The binding site on this DUF2795 domain-containing protein from a Chloroflexota bacterium poses a mixed chemical problem. Its helices present several arginines, an aspartate and exposed hydrophobic side chains, while a glycine-rich loop offers mostly backbone. A binder must accommodate charge, nonpolar surface and bare peptide groups within one small patch.

Target sequence: MVIHAGKADYRSAFAGLEFPASKIEVVRRSRMQGGIDREVFAVLDSIPNRSYRRMEELEEAVRSVYVARGEPAEELPV

Starting binder sequence: MSKKEKELLKKIIIYFEEVEEKVRKKIKDPAAFNDIYFLINARMAGKIKLKELTKAILNFYEYLKNGKGKKKVKKSDLEKFDEIFEILKELE

A model of the two together, with the target as the first chain:
């Protein structure tokens, strides 16, 4: 499996996001940014359906999606 | 791309979110909605032509109408496509 999204893709996807943020708000924010890598949409669709209190919680959820898909933890874009 | 076009594309995203809410438990592959969001997003960035987006949306509409998922997709589940098609016409 190959990671195509980079740190910049997630920075763009989360730009202007205010916390606390629900999964729905995170996903909608990313869809509205323009130019976001397809992988970001798939990953964000997979995060747990909960409220995220701060950016670090959201990034941990993203990392957990990648790890669950078999990606090495040291090569993740978040 | 103009501010007006970007706002119209954002309305299309919202309408697709409404369609997805109505059909995601009825269709075989609800992850297919991510492809549509990606293509709208790509259009917002000027990476594809409007004609390419329009064709993909029409094909997706047919996929949803004819899909063989867990439950039948009703015509009323897809009513927001009327609004989506009006916006696409306005964009051309």
């Amino acid at each position: 499996m190959v990671i195509h999204a980079g740190k910049a893709d997630y920075r763009s996807a989360f730009a202007g996001l205010e916390f606390p943020a629900s999964k729905i708000e995170v996903v909608r924010r990313s869809r509205m940014q323009g130019g976001i890598d397809r992988e970001v949409f798939a990953v964000l669709d997979s995060i747990p359906n909960r409220s995220y209190r701060r950016m670090e919680e959201l990034e941990e959820a993203v990392r957990s999606v990648y790890v669950a898909r078999g990606e090495p933890a040291e090569e993740l874009p978040v | 791309m103009s501010k007006k076009e970007k706002e119209l594309l954002k309305k299309i995203i919202i309408y697709f979110e409404e369609v997805e809410e109505k059909v995601r438990k009825k269709i075989k592959d609800p992850a297919a909605f991510n492809d549509i969001y990606f293509l709208i997003n790509a259009r917002m960035a000027g990476k594809i032509k409007l004609k390419e987006l329009t064709k993909a949306i029409l094909n997706f509409y047919e996929y949803l109408k004819n899909g063989k998922g867990k439950k039948k997709v009703k015509k009323s589940d897809l009513e927001k496509f009327d609004e989506i098609f009006e916006i696409l016409k306005e964009l051309e």

All structures and binding outcomes described here come from computation, not from experiment. The binder is a 92-residue miniprotein. Its helix 1 faces target R28, R31, M32 and D45, and its helix 2 lies against the target's G34–D37 loop, R38 and F41. Each candidate is made from, and compared with, the best design so far, called the working design. All substitutions are in the binder.

The first candidate carries N41L. Binder N41, in helix 2, hydrogen-bonds to the backbone of target R31, G35 and I36 and packs against the loop and target F41. As modeled, the substitution appears to impair binding severely. No reliable bound arrangement emerges, probably because leucine cannot replace the amide's hydrogen bonds.

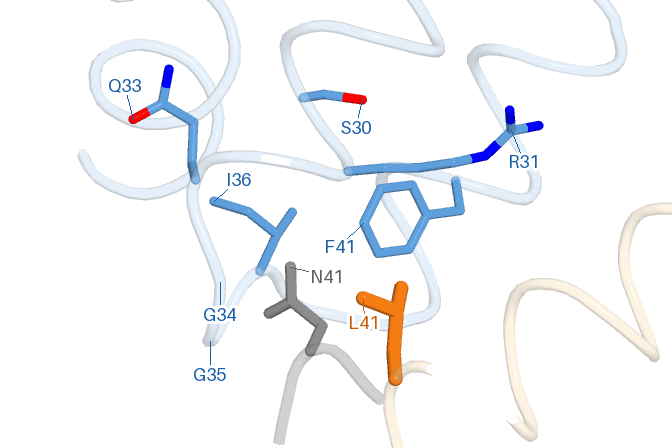
N41L is shown near target R31, G35, I36 and F41, with the old side chain gray, the new one orange and target residues blue. Only one of the repeated predictions is pictured each time, with dashes for its possible hydrogen bonds; the text goes by what most predictions agree on, which may be fewer bonds.

L50N alters a helix 3 leucine that makes no persistent contact with the target. Once it is made, the binder is predicted to grip about as tightly as the working design. The asparagine also stays clear of the target, which likely explains the indifference, and it is not retained.

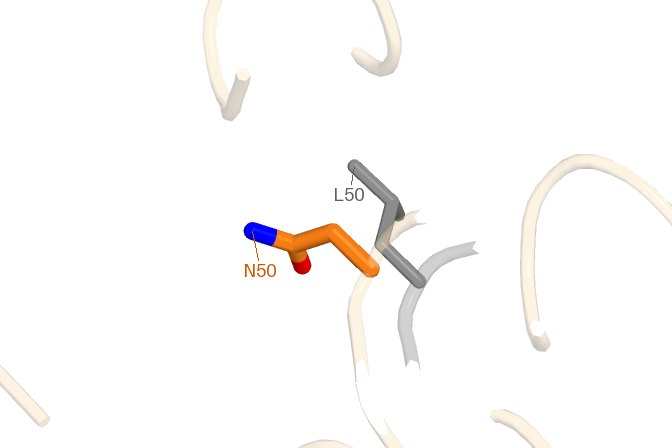
L50N is shown, with no target residue near enough to draw.

N41Y puts an aromatic ring in place of the asparagine that bonds to the target loop. The binder with N41Y is predicted to underperform the working design by a wide margin. Its placement on the target becomes uncertain. Tyrosine has a polar hydroxyl, but presumably holds it too far out to reach the same backbone groups.

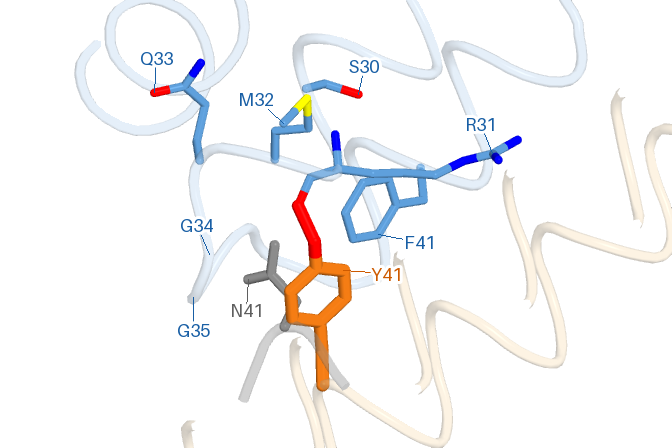
N41Y is shown with target R31, G34, G35 and F41.

Y37W enlarges a helix 2 residue that packs against target R31. In the model, it appears to leave binding essentially unaffected. Tryptophan still rests on that arginine, and binder I14 gains contact with target R28, but binder N41 loses its hydrogen bond to target R31 and some loop packing. These shifts may offset one another, and tyrosine stays.

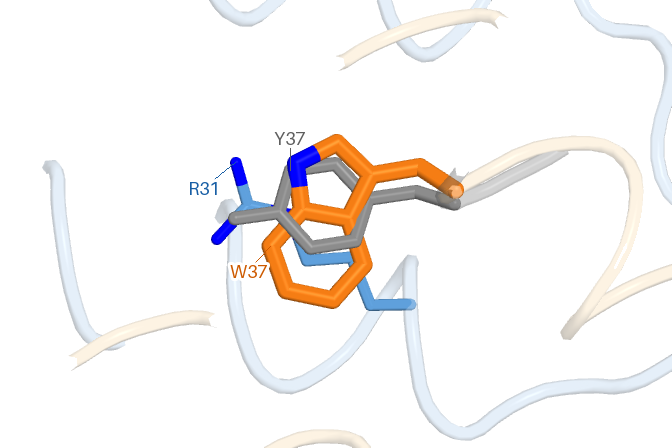
Y37W is shown beside target R31.

Y37F removes the hydroxyl from the same tyrosine lying against target R31. With this change, the binder is expected to grip more tightly, and it becomes the working design. The ring keeps its contact and binder I14 again reaches target R28, while binder N41 gives up only its packing on target G35. Phenylalanine may supply the useful surface without tyrosine's polar group or tryptophan's bulk.

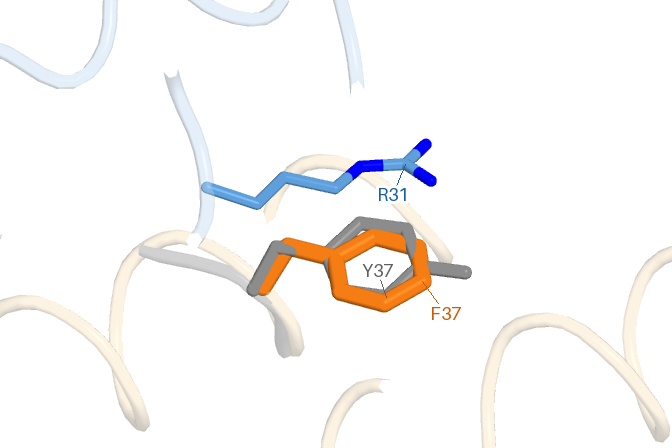
Y37F is shown beside target R31.

I13V shortens a helix 1 side chain that packs on target R31 and M32. The binder with I13V is predicted to outbind the working design, and valine is carried forward. Both contacts persist, binder N41 gains a hydrogen bond to the backbone of target S30, and binder M44 packs on target G34. The smaller side chain may let this particular design settle closer to the loop.

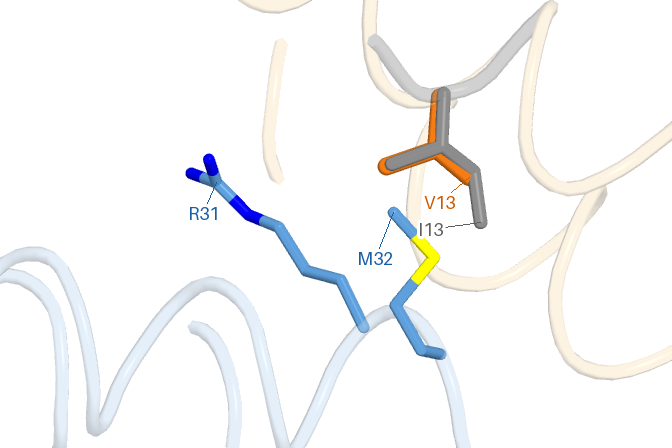
I13V is shown with target R31 and M32.

E17L replaces a helix 1 glutamate that packs on target R28 and forms salt bridges with target R28 and R31. The modeled effect is a large loss of binding. Leucine touches both arginines but cannot balance their charge, which is the likely cause. Despite some new helix 2 contacts, the salt bridge from binder R24 to target D45 also disappears, as does packing by binder K10 and F38.

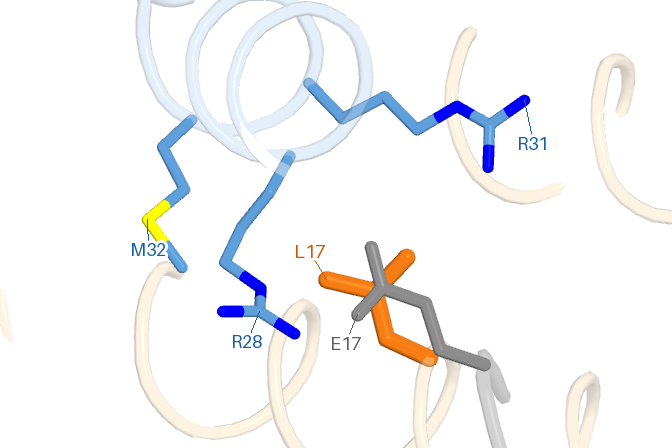
E17L is shown with target R28, R31 and M32.

The next candidate combines I14L, E17D and V73I. Binder I14 packs on target R28 and M32, E17 pairs with target R28 and R31, and V73 lies in a loop without lasting target contact. Once these are made, the binder is predicted to grip far more tightly, and all three enter the working design. Binder L14 keeps only the methionine contact, D17 preserves both salt bridges, and I73 remains off the interface. Binder E21 now pairs with target R28, and binder F37 reaches target F41. A shorter acid may fit the arginines better, but no single substitution can be credited.

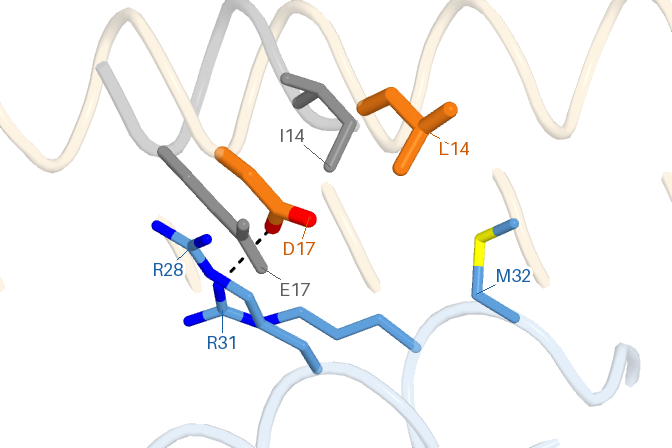
E17D and I14L are shown with target R28, R31 and M32.

R24Y exchanges the helix 1 arginine that forms a salt bridge with target D45. The resulting binder falls far short of the working design in predicted binding. Tyrosine makes no sustained target contact, and binder E21 loses target R28. Binder N34 picks up a hydrogen bond to target D45, apparently a poor replacement for the charge pair.

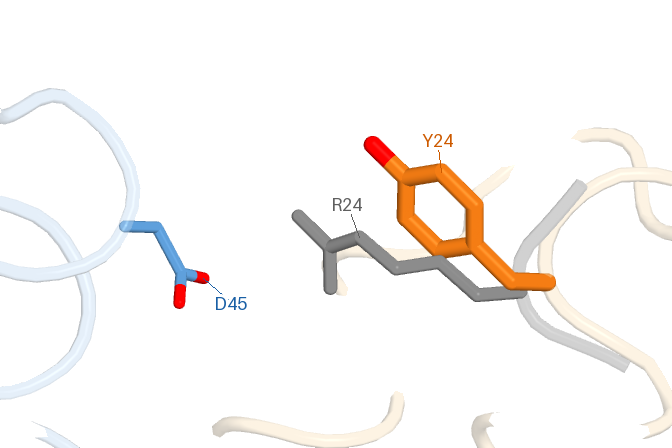
R24Y is shown with target D45.

V13Q, N34M and F38Y are applied together. Binder V13 packs on target R31 and M32, N34 on target F41, and F38 on target D37, R38 and F41. The modeled combination appears to impair binding greatly. It yields no dependable complex to inspect. Added polar groups at two packing positions could be responsible, though the effects cannot be separated.

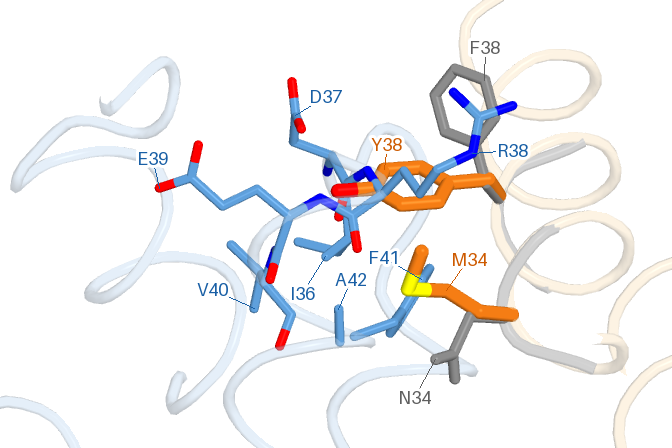
F38Y and N34M are overlaid on the earlier design's pose, near target D37, R38 and F41.

Another candidate joins F38Y, N41D and E79D. Binder F38 lies against target D37, R38 and F41, N41 now hydrogen-bonds to the backbone of target R31, G34, G35 and I36, and E79 in helix 4 has no stable target contact. With these in place, the computed grip is much looser. The binding geometry is unresolved. Aspartate matches asparagine in size but cannot donate hydrogen bonds to backbone carbonyls, a plausible contributor that is not isolated here.

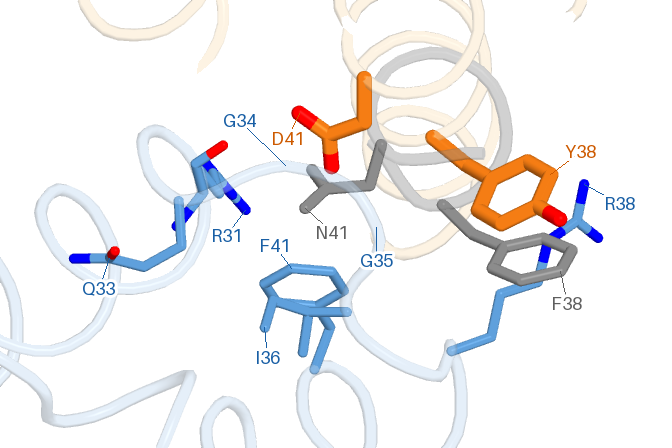
N41D and F38Y are shown with target G35, I36, R38 and F41.

R24L, N41L and A45T alter the binder's salt bridge to target D45, its loop-binding asparagine and an alanine that only grazes target G35. This binder is predicted to underperform the working design badly. No credible docking is found. N41L alone does the same to the starting design, so it may suffice here, and the effect of threonine is unknown.

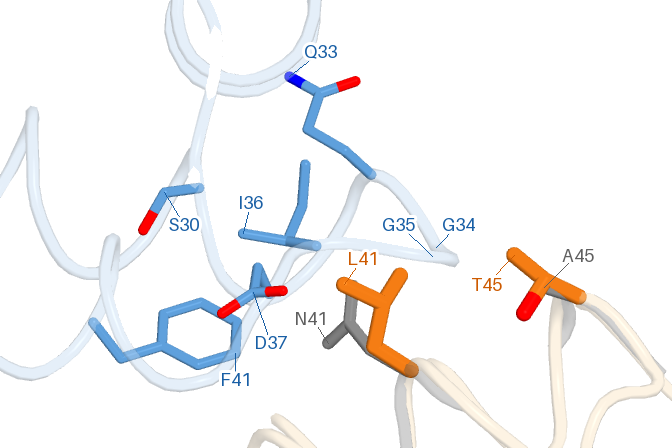
N41L and A45T are overlaid on the earlier design's pose, near target G34, G35, I36 and F41.

R24K, N34D and A45Y change the binder residues that meet target D45, F41 and G35, respectively. Together they appear in the model to weaken binding sharply. The complex is too uncertain to assign contacts. Lysine keeps the positive charge, but the new acid may repel target D45 and tyrosine may crowd the loop, so lysine itself cannot be judged.

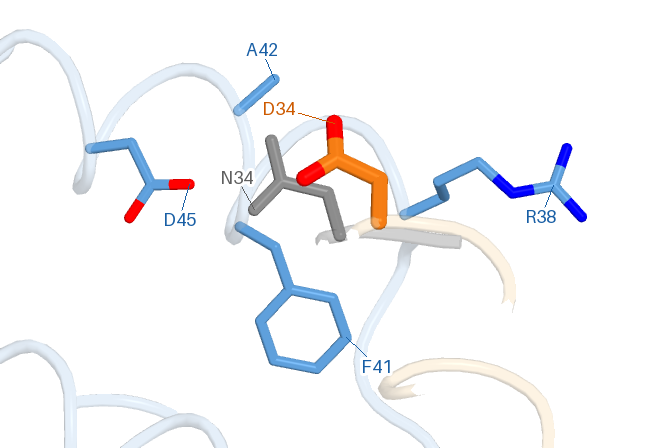
N34D is shown with target R38, F41, A42 and D45.

F38L removes the helix 2 ring that packs on target D37, R38 and F41. Once it is made, the binder is expected to grip far more loosely. It adopts no well-defined position on the target. Since leucine is also hydrophobic, the ring's broad, flat face probably matters for covering the target's arginine and phenylalanine.

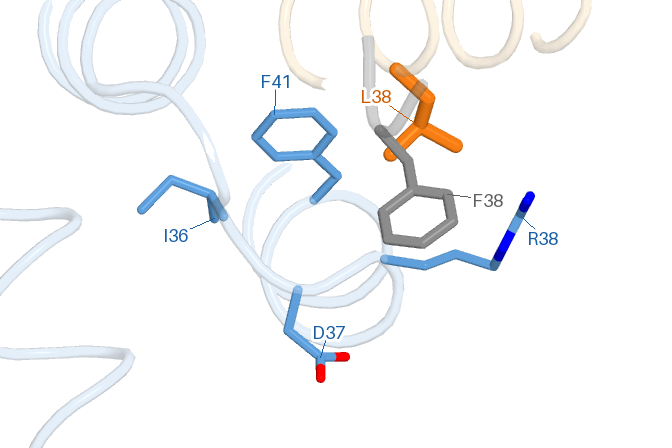
F38L is shown with target I36, D37, R38 and F41.

D17H, E21D and N34D are tested as a set. Binder D17 pairs with target R28 and R31, E21 pairs with target R28, and N34 packs on target F41. The binder with this set is predicted to underperform the working design. Histidine touches both arginines and makes a backbone hydrogen bond with target R28, but forms no salt bridge. Binder D21 keeps its pairing, and D34 pairs with target R31 while sitting near the like-charged target D45, which loses binder R24. New pairings, including binder E20 with target R28, seem to compensate only partly.

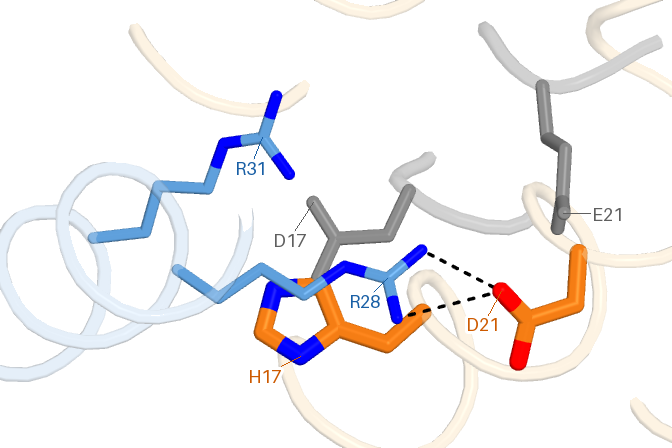
D17H and E21D are shown with target R28 and R31.

R24H substitutes histidine for the arginine paired with target D45. The modeled result is a major drop in binding. Histidine holds no regular target contact, and binder E21 again loses target R28, while binder N34 bonds to target D45. Being shorter and mostly neutral, histidine probably lacks both the reach and the charge required.

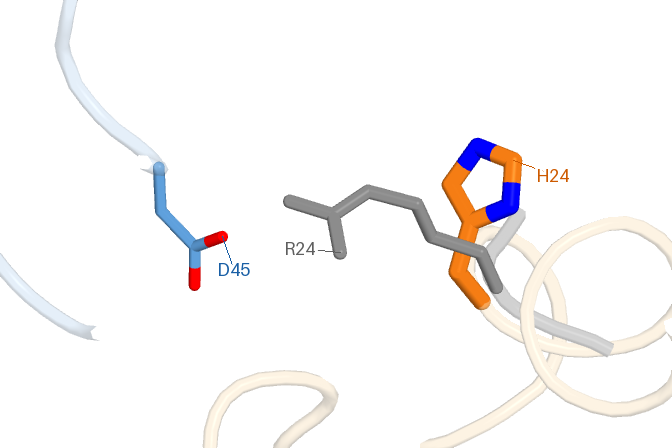
R24H is shown with target D45.

V13I restores isoleucine where valine packs on target R31 and M32. After this reversal, the predicted grip is about the same, and valine stays. Isoleucine makes the same contacts, although binder E21 loses its salt bridge to target R28. Valine's earlier advantage therefore seems to depend on the surrounding residues.

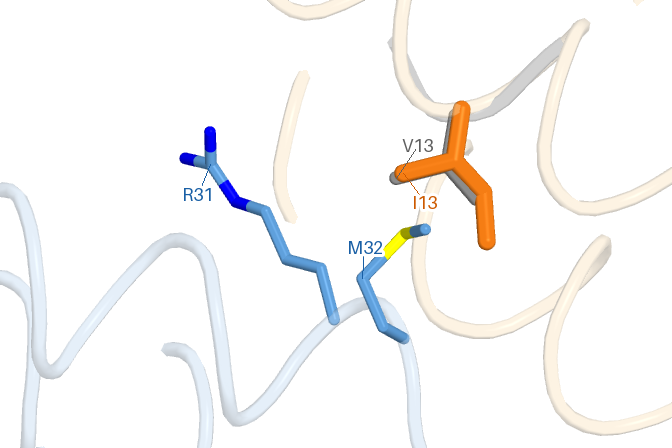
V13I is shown with target R31 and M32.

K6P, F38Y and N41D change a helix 1 lysine with no consistent target contact, the ring against target R38 and F41, and the asparagine on the target loop. This binder trails the working design by far in predicted binding. No trustworthy complex forms. Proline may disturb the helix, but F38Y and N41D accompany a similar loss without it, making that pair the likelier cause.

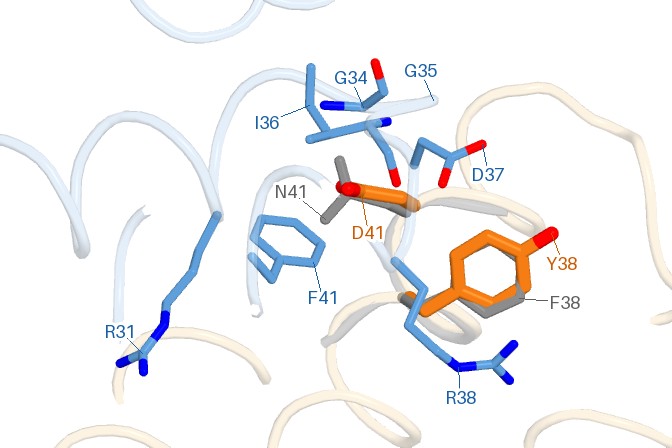
N41D and F38Y are overlaid on the earlier design's pose, near target G35, I36, R38 and F41.

R24D reverses the charge of the residue paired with target D45. In the model, it appears to impair binding heavily. Aspartate does not engage the target, and contacts from binder D17 and E21 to target R28 and from binder N41 to target G35 are lost. Because neutral replacements also fare poorly, the missing salt bridge is a better explanation than repulsion alone.

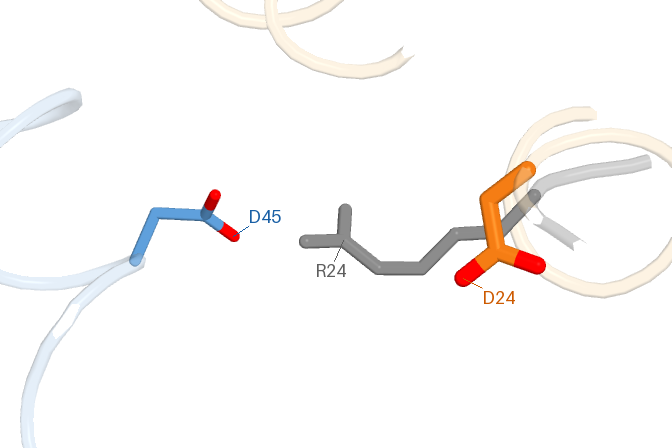
R24D is shown with target D45.

The best design overall carries I13V, I14L, E17D, Y37F and V73I. It is predicted to bind far better than the starting design, with a confidently modeled interface.

Final binder sequence: MSKKEKELLKKIVLYFDEVEEKVRKKIKDPAAFNDIFFLINARMAGKIKLKELTKAILNFYEYLKNGKGKKKIKKSDLEKFDEIFEILKELE

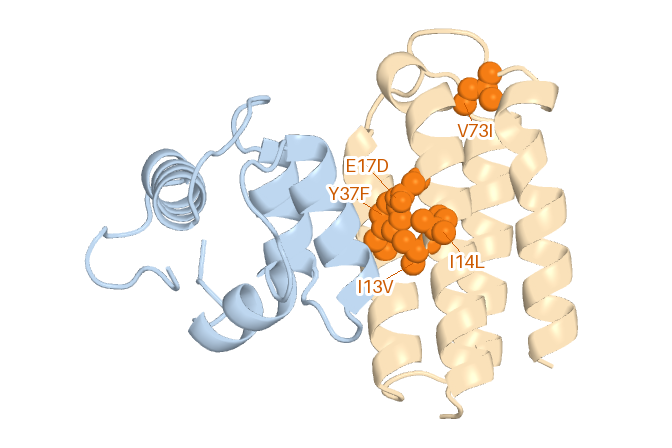
The final complex shows the target in pale blue, the binder in pale orange and the side chains that differ from the start as orange spheres.

For this target, the predictions favor a binder that matches each part of the site separately. On helix 2, they favor asparagine at position 41 to hydrogen-bond with the target's loop backbone, phenylalanine at 38 to cover target R38 and F41, and phenylalanine at 37 against target R31. On helix 1, they favor an acid at 17 between target R28 and R31, supported by glutamates at 20 and 21, and arginine at 24 to reach target D45. Aliphatic residues at 13 and 14 cover target M32, with valine or isoleucine acceptable at 13. The predictions disfavor hydrophobic or bulky replacements at binder position 41, loss of the ring at 38, removal of the charge at 17, and neutral or acidic residues at 24. Tyrosine at 38 and aspartate at 34 or 41 are also suspect, although they are tested only in combinations.